The target is a bacterial DUF3630 family protein.

Target sequence: MISLDFLHGKITYDEFSSLQNLSAEHQLQNLKEDMLQVEYPSGFLLDVGWYPSFDIEGCFQVKIIKDFDWDSPTLSLTSKSIESICSLLDLAQNKINEELKKQNNR

Starting binder sequence: SERQVRIVRNFTAILADESVPADVRKKGREILQMYLGGRSFSELSPLKQRNLLKAIRLFSRLNGLNPFQ

The predicted pose of the binder on its target:
Amino acid sequence: MISLDFLHGKITYDEFSSLQNLSAEHQLQNLKEDMLQVEYPSGFLLDVGWYPSFDIEGCFQVKIIKDFDWDSPTLSLTSKSIESICSLLDLAQNKINEELKKQNNR
Amino acid sequence: SERQVRIVRNFTAILADESVPADVRKKGREILQMYLGGRSFSELSPLKQRNLLKAIRLFSRLNGLNPFQ
């Protein structure tokens, strides 16, 4: 069970926190796109998934999407390990907070 | 593919359904305009097709819509 308590957005979908801290080959059937969605203000969405789904050669992708624009992510990071994903999620959340401050100062 | 085209058609029909809240219908149409811009689904690159279908899936998941039947 992976803790997501550090995330301040609204978790609207979560198949990610139930992953075990194991190598991809030991849980490959659970590694797919769109495993975690977290909503933030102003149309920002934090998304985590493994791409390509069920593919040992894939990786986790952490993306910030604004207004469903998957062609132009605000941020896109990758990692093969669950351990590093939590650090990337924290980094992505900080990036969203920076974007929200820019909107409020404009 | 034929199934992908049908999903986009179903989504479009859902957005014309007055039982769906007006703000949801408006946002869904904005998503379609952003990706299609006046072209058909088949005219989009494979990557853009995939991204539109992902947007439809996640938007539909959020709003309780089901274009995938």

Every structure and outcome described here is predicted, and none is measured.

## Candidate 1: N51W+K54M

N51W+K54M in the binder is expected to lower affinity sharply. In the starting design, N51 hydrogen-bonds to target D71, K54 forms salt bridges with target E33 and D34, and both helix 3 residues lie against target W70. The variant cannot be placed reliably, so its contacts are unknown. The starting design stays.

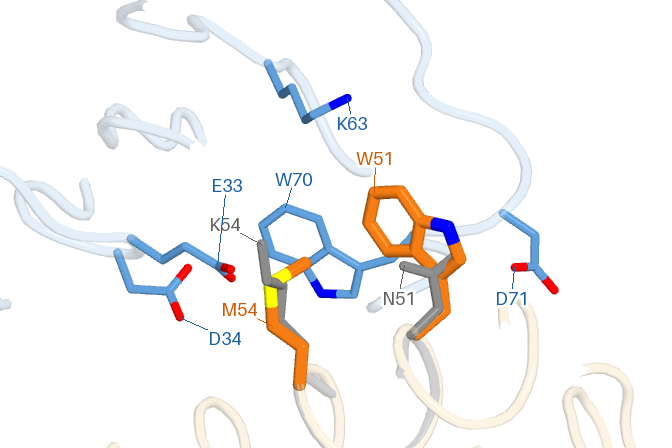
N51W+K54M laid onto the earlier pose near target E33, D34, W70 and D71, with old side chains gray, new ones orange and target residues blue. Only one of the repeated predictions is pictured each time, with dashes for its possible hydrogen bonds; some don't hold up in repeat predictions, and the text doesn't count them.

## Candidate 2: S40K

There is reason to expect that S40K makes binding stronger. Neither side chain at this loop position keeps steady contact with the target. Elsewhere, binder K27 gains contact with target F68, and binder L58 with target L45 and F68, so the benefit may be indirect. S40K is carried forward in the best design so far.

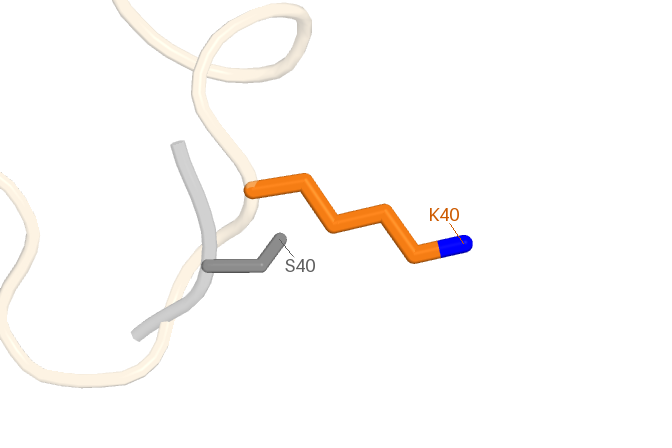
S40K, with no target residue near enough to draw.

## Candidate 3: K54S+R61M

The predicted effect of K54S+R61M is that binding gets much weaker. Serine cannot form K54's salt bridges, and methionine replaces an arginine that touches target Y13 and hydrogen-bonds to target Q37. No dependable complex emerges, and the two effects cannot be separated. Neither replacement is kept.

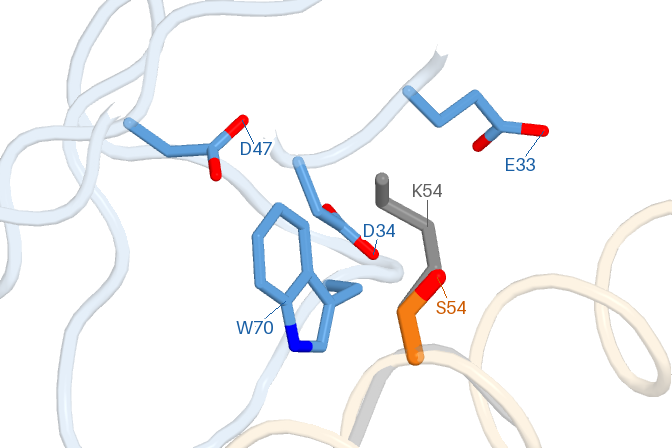
K54S laid onto the earlier pose, with target E33, D34, D47 and W70.

## Candidate 4: K54I+R57I

In the predictions, K54I+R57I appears to compromise binding severely. Binder R57, like K54, pairs with target D34. The variant's placement is uncertain, but two isoleucines would plausibly leave this acidic target loop short of positive partners. Both charged residues stay.

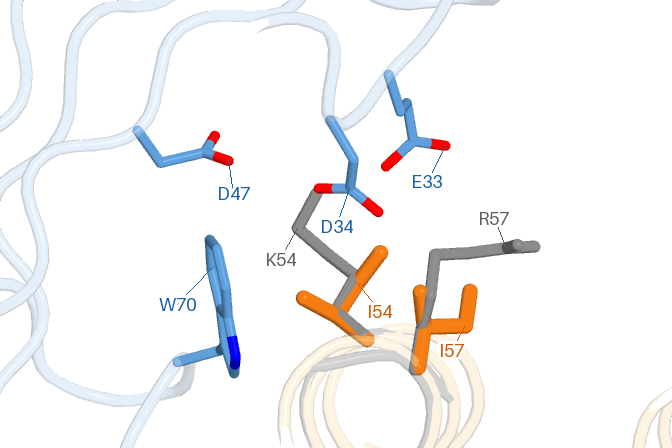
K54I+R57I laid onto the earlier pose, with target E33, D34, D47 and W70.

## Candidate 5: Y35F

The predicted verdict on Y35F is an impaired binder. Y35, in helix 2, hydrogen-bonds to the target backbone at F68 and W70. Phenylalanine rests against target D71 but lacks the hydroxyl needed for those bonds, which probably explains the loss. Tyrosine is retained.

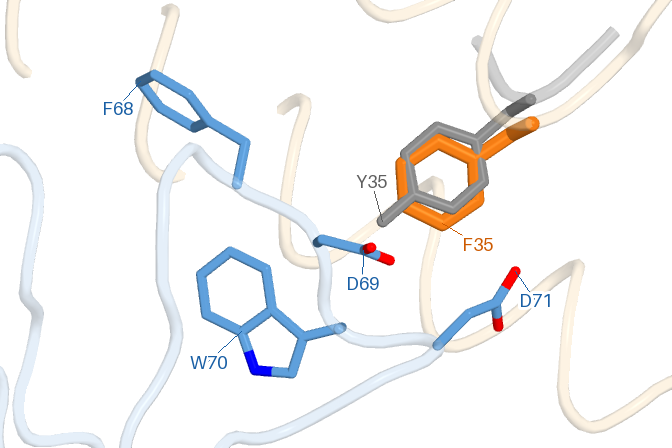
Y35F beside target F68, D69, W70 and D71.

## Candidate 6: K54Q

K54Q is expected to lower affinity greatly. Glutamine keeps the contact with target W70, but trades the salt bridges to target E33 and D34 for a hydrogen bond to D34. This single replacement suggests that the position needs positive charge as well as length and polarity. It is dropped.

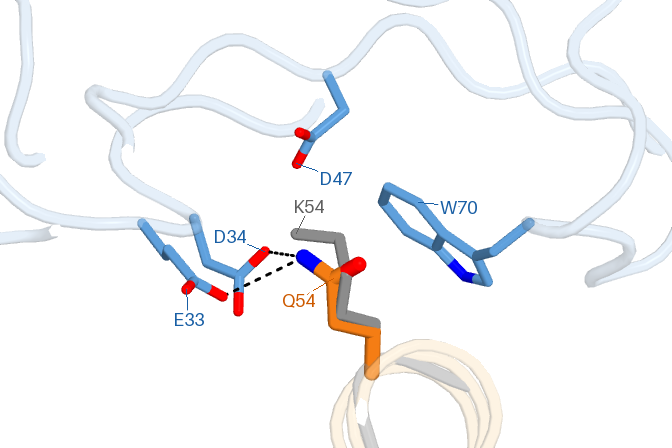
K54Q with target E33, D34, D47 and W70.

## Candidate 7: A55M+F59I

There is reason to expect that A55M+F59I makes binding far weaker. In helix 3, A55 only grazes target F68 and W70, while F59 leans on that same F68. Methionine may crowd the rings, or branched isoleucine may fit poorly, but there is no trustworthy model of the complex to check. The pair is discarded.

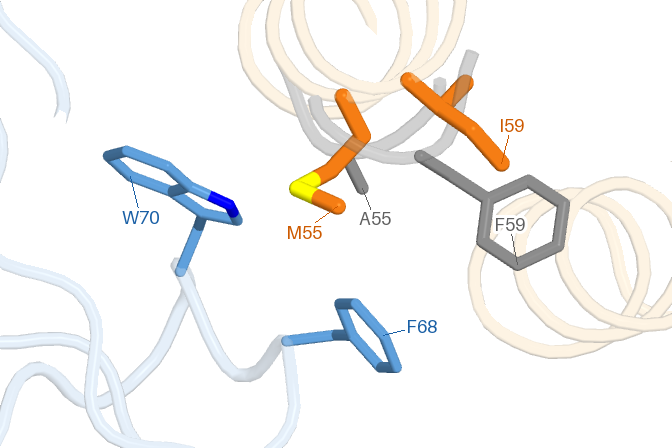
A55M+F59I with target F68 and W70.

## Candidate 8: N51Y

The predicted effect of N51Y is that binding gets much weaker. In the best design so far, N51 hydrogen-bonds to target D71 and the backbone of target W70. Tyrosine touches both without bonding to either, and binder K27 loses contact with target F68. The compact amide seems better suited to this loop, and it stays.

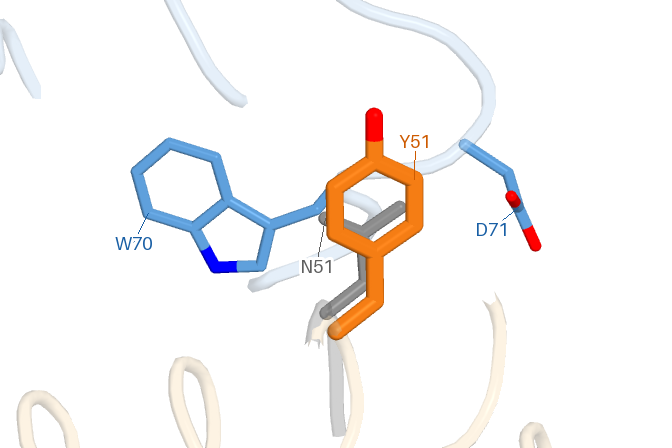
N51Y beside target W70 and D71.

## Candidate 9: R50V

As modelled, R50V appears to compromise binding. R50, in helix 3, forms a salt bridge with target E33 and lies against target Y51, though it also sits near the like charge of target K63. Valine merely brushes E33, so the lost contacts presumably outweigh any relief from repulsion. It is not kept.

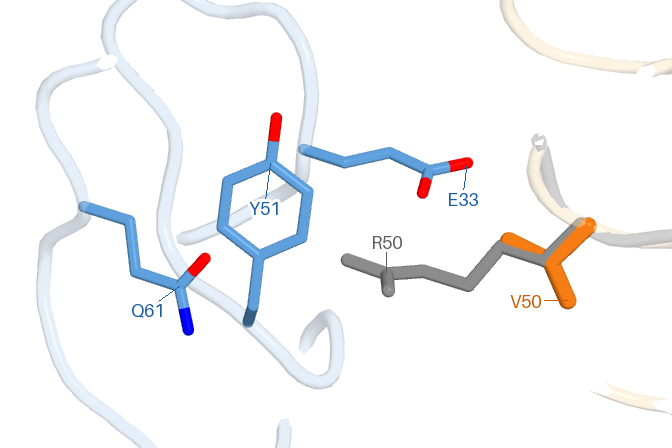
R50V with target E33, Y51 and Q61.

## Candidate 10: R50Q

For R50Q, the computed verdict is an impaired binder. Glutamine hydrogen-bonds to target Y51 but cannot form the salt bridge with target E33. Together with the valine result, this points to a preference for a long, positive side chain. R50 remains.

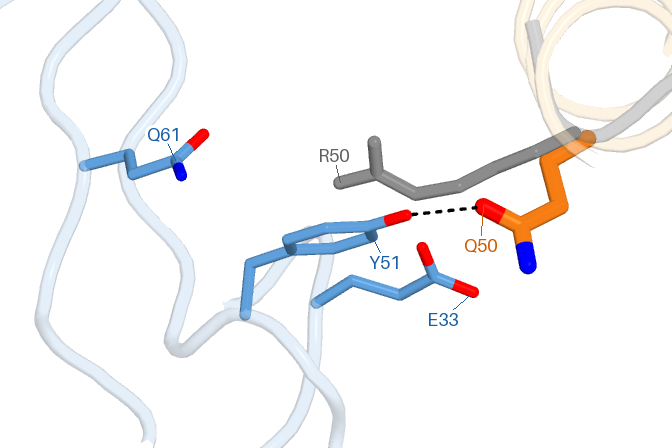
R50Q with target E33, Y51 and Q61.

## Candidate 11: Q33M+N51D

Q33M+N51D in the binder is expected to lower affinity steeply. Q33, in helix 2, has no lasting target contact, whereas N51D puts an acid where asparagine bonds to target W70 and D71. Repulsion from D71 is plausible, but the binding mode is unresolved and neither replacement is tested alone. Both are dropped.

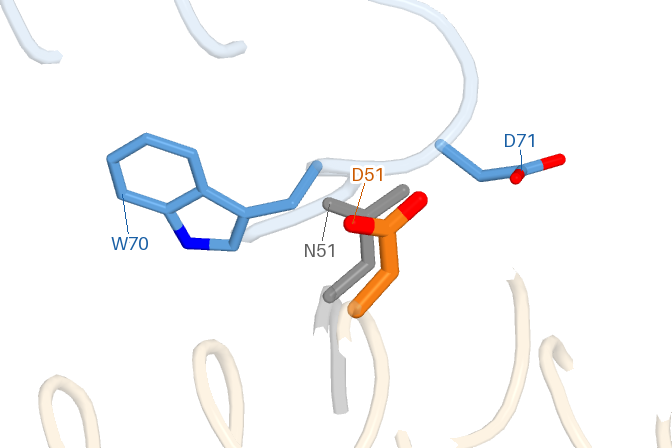
N51D beside target W70 and D71.

## Candidate 12: N51L

There is reason to expect that N51L makes binding weaker. Leucine touches target W70 and D71 without asparagine's hydrogen bonds. Among other shifts, binder R57 gains a salt bridge to target E33, while binder L58 loses target L45 and F68. The penalty is milder than with tyrosine, perhaps because leucine is smaller, but N51 stays.

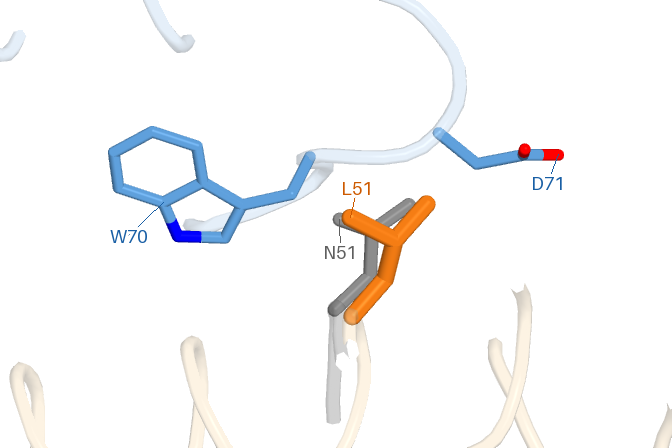
N51L beside target W70 and D71.

## Candidate 13: L15A+F59L

The expected effect of L15A+F59L is that binding gets stronger. Position 15, in helix 1, has no steady target contact before or after. L59 meets target F68 as phenylalanine does, while binder K27 and L62 lose touch with it. These contacts do not explain the gain, and neither replacement can be credited alone. Both join the best design so far.

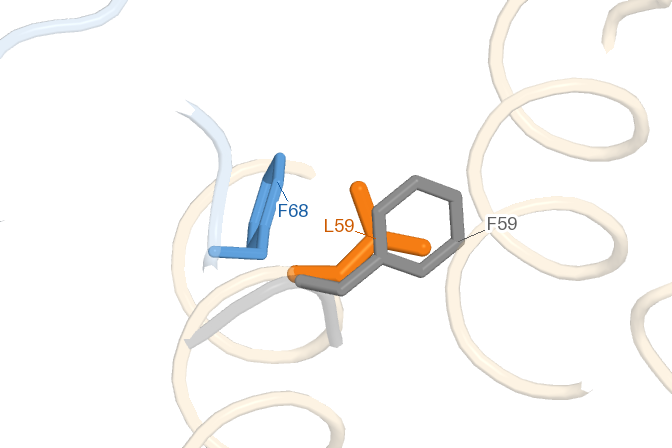
F59L beside target F68.

## Candidate 14: E18Y

By the computed outcome, E18Y appears to compromise binding. Neither residue at this loop position consistently reaches the target. Elsewhere, binder K54 gains a salt bridge to target D47, and binder A55 and L58 settle against target W70. These added contacts leave the decline unexplained, and E18 is retained.

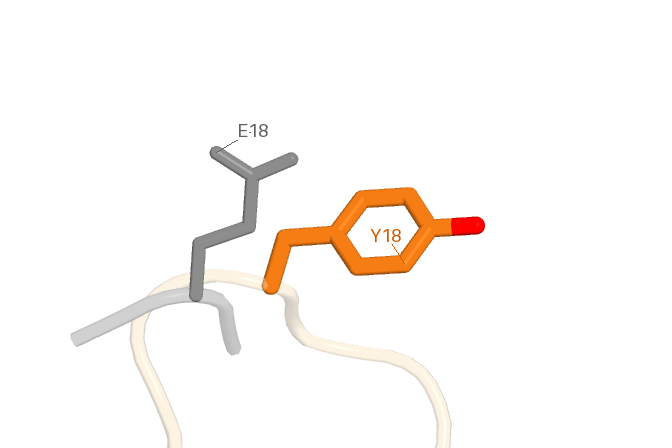
E18Y, with no target residue near enough to draw.

## Candidate 15: L58Q

The predicted verdict on L58Q is an improved binder. Glutamine, in helix 3, preserves leucine's contacts with target L45 and F68 and adds hydrogen bonds to target E39 and W70. Its amide probably satisfies polar groups at the edge of this hydrophobic patch. Q58 becomes part of the best design so far.

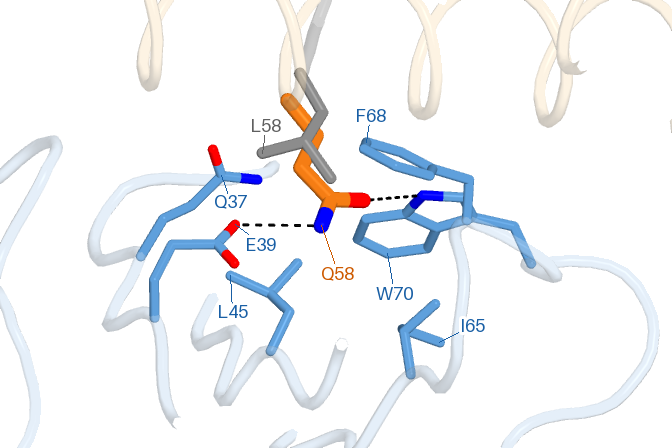
L58Q among target Q37, E39, L45, I65, F68 and W70.

## Candidate 16: Q58Y

Q58Y is expected to lower affinity by a wide margin. Tyrosine contacts target Q37, E39, L45, F68 and W70 and still hydrogen-bonds to E39, but the bond to W70 disappears. That loss, or the ring's bulk, may outweigh the broader contact. Glutamine stays.

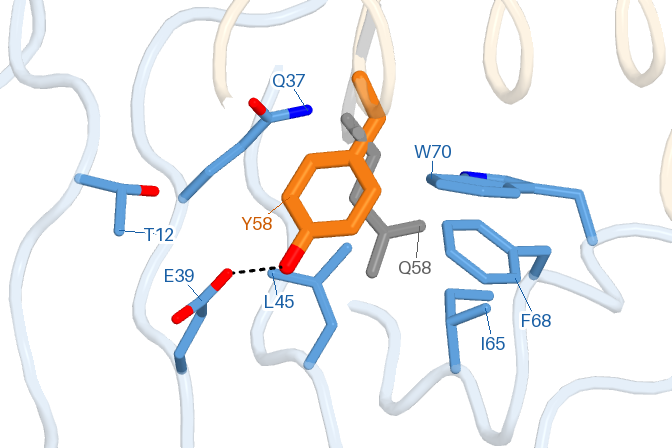
Q58Y among target Q37, E39, L45, F68 and W70.

## Candidate 17: K54Y

There is reason to expect that K54Y makes binding much weaker. Tyrosine lies against target E33, D34 and W70 and hydrogen-bonds to E33. However, lysine's salt bridges vanish, as does the one from binder R50 to target E33. Neutral contacts again seem a poor substitute for charge, and K54 is kept.

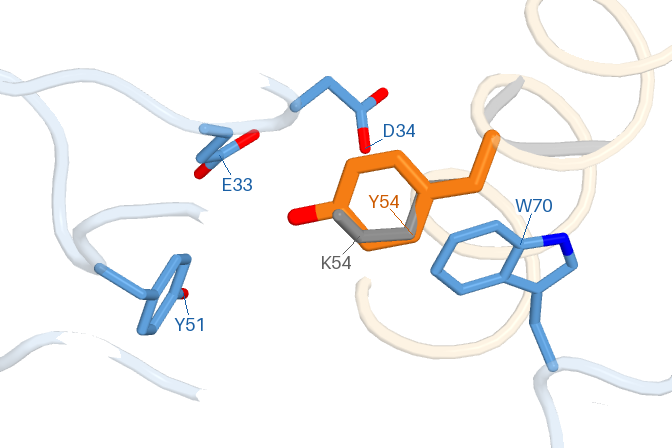
K54Y with target E33, D34, Y51 and W70.

## Candidate 18: R50L+Q58F

The expected effect of R50L+Q58F is that binding gets far weaker. L50 still touches target Y51 but gives up the salt bridge to target E33. F58 sits against target E39, L45, F68 and W70 without glutamine's hydrogen bonds. Either polar loss could contribute, and the pair is discarded.

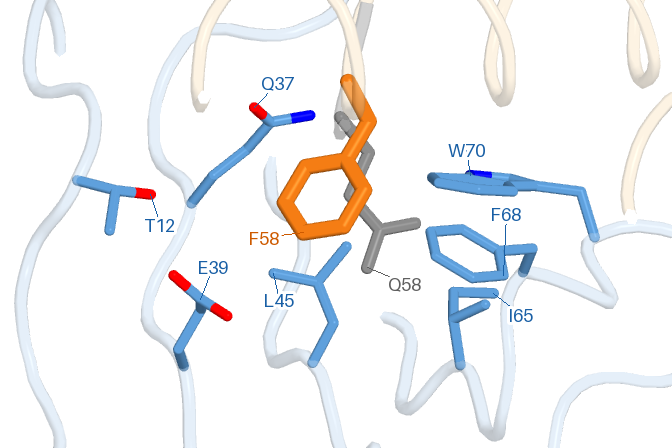
Q58F among target Q37, E39, L45, F68 and W70.

## The resulting design

The best design overall carries L15A+S40K+L58Q+F59L. It is predicted to bind far better than the starting design, and its interface is modelled with confidence.

Final binder sequence: SERQVRIVRNFTAIAADESVPADVRKKGREILQMYLGGRKFSELSPLKQRNLLKAIRQLSRLNGLNPFQ

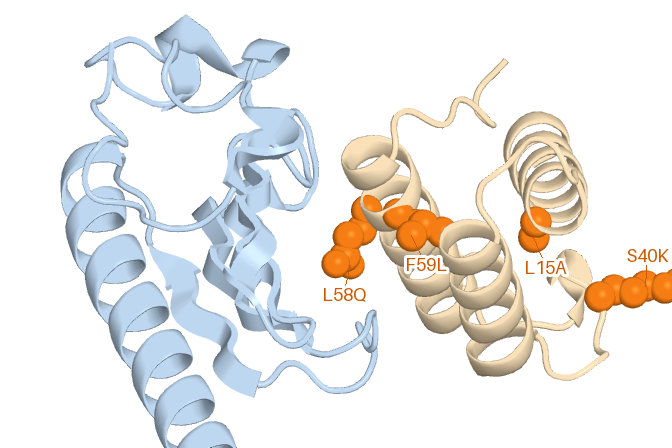
The final complex, with the target pale blue, the binder pale orange and side chains that differ from the start as orange spheres.

## What the target wants

The predictions favor positive side chains on binder helix 3 facing target E33 and D34. The case is strongest for K54, followed by R50, while R57 is tested only in a pair. For the target loop from F68 to D71, they favor the hydrogen bonds of the binder's Y35 hydroxyl and N51 amide. Binder position 58 does best with glutamine, which combines contact with target L45 and F68 with bonds to target E39 and W70.

Around this core, the model places the hydrophobic binder residues I31 and L59 against target F68, pairs binder K48 with target D71, and sets binder R61 against target Y13 and Q37, though no candidate isolates their contributions.

The predictions argue against removing the charge at binder position 50 or 54, dropping the hydroxyl at 35, and putting aromatic rings at 51 or 58. At the positions tested, they favor keeping a salt bridge or hydrogen bond over trading it for a larger hydrophobic surface.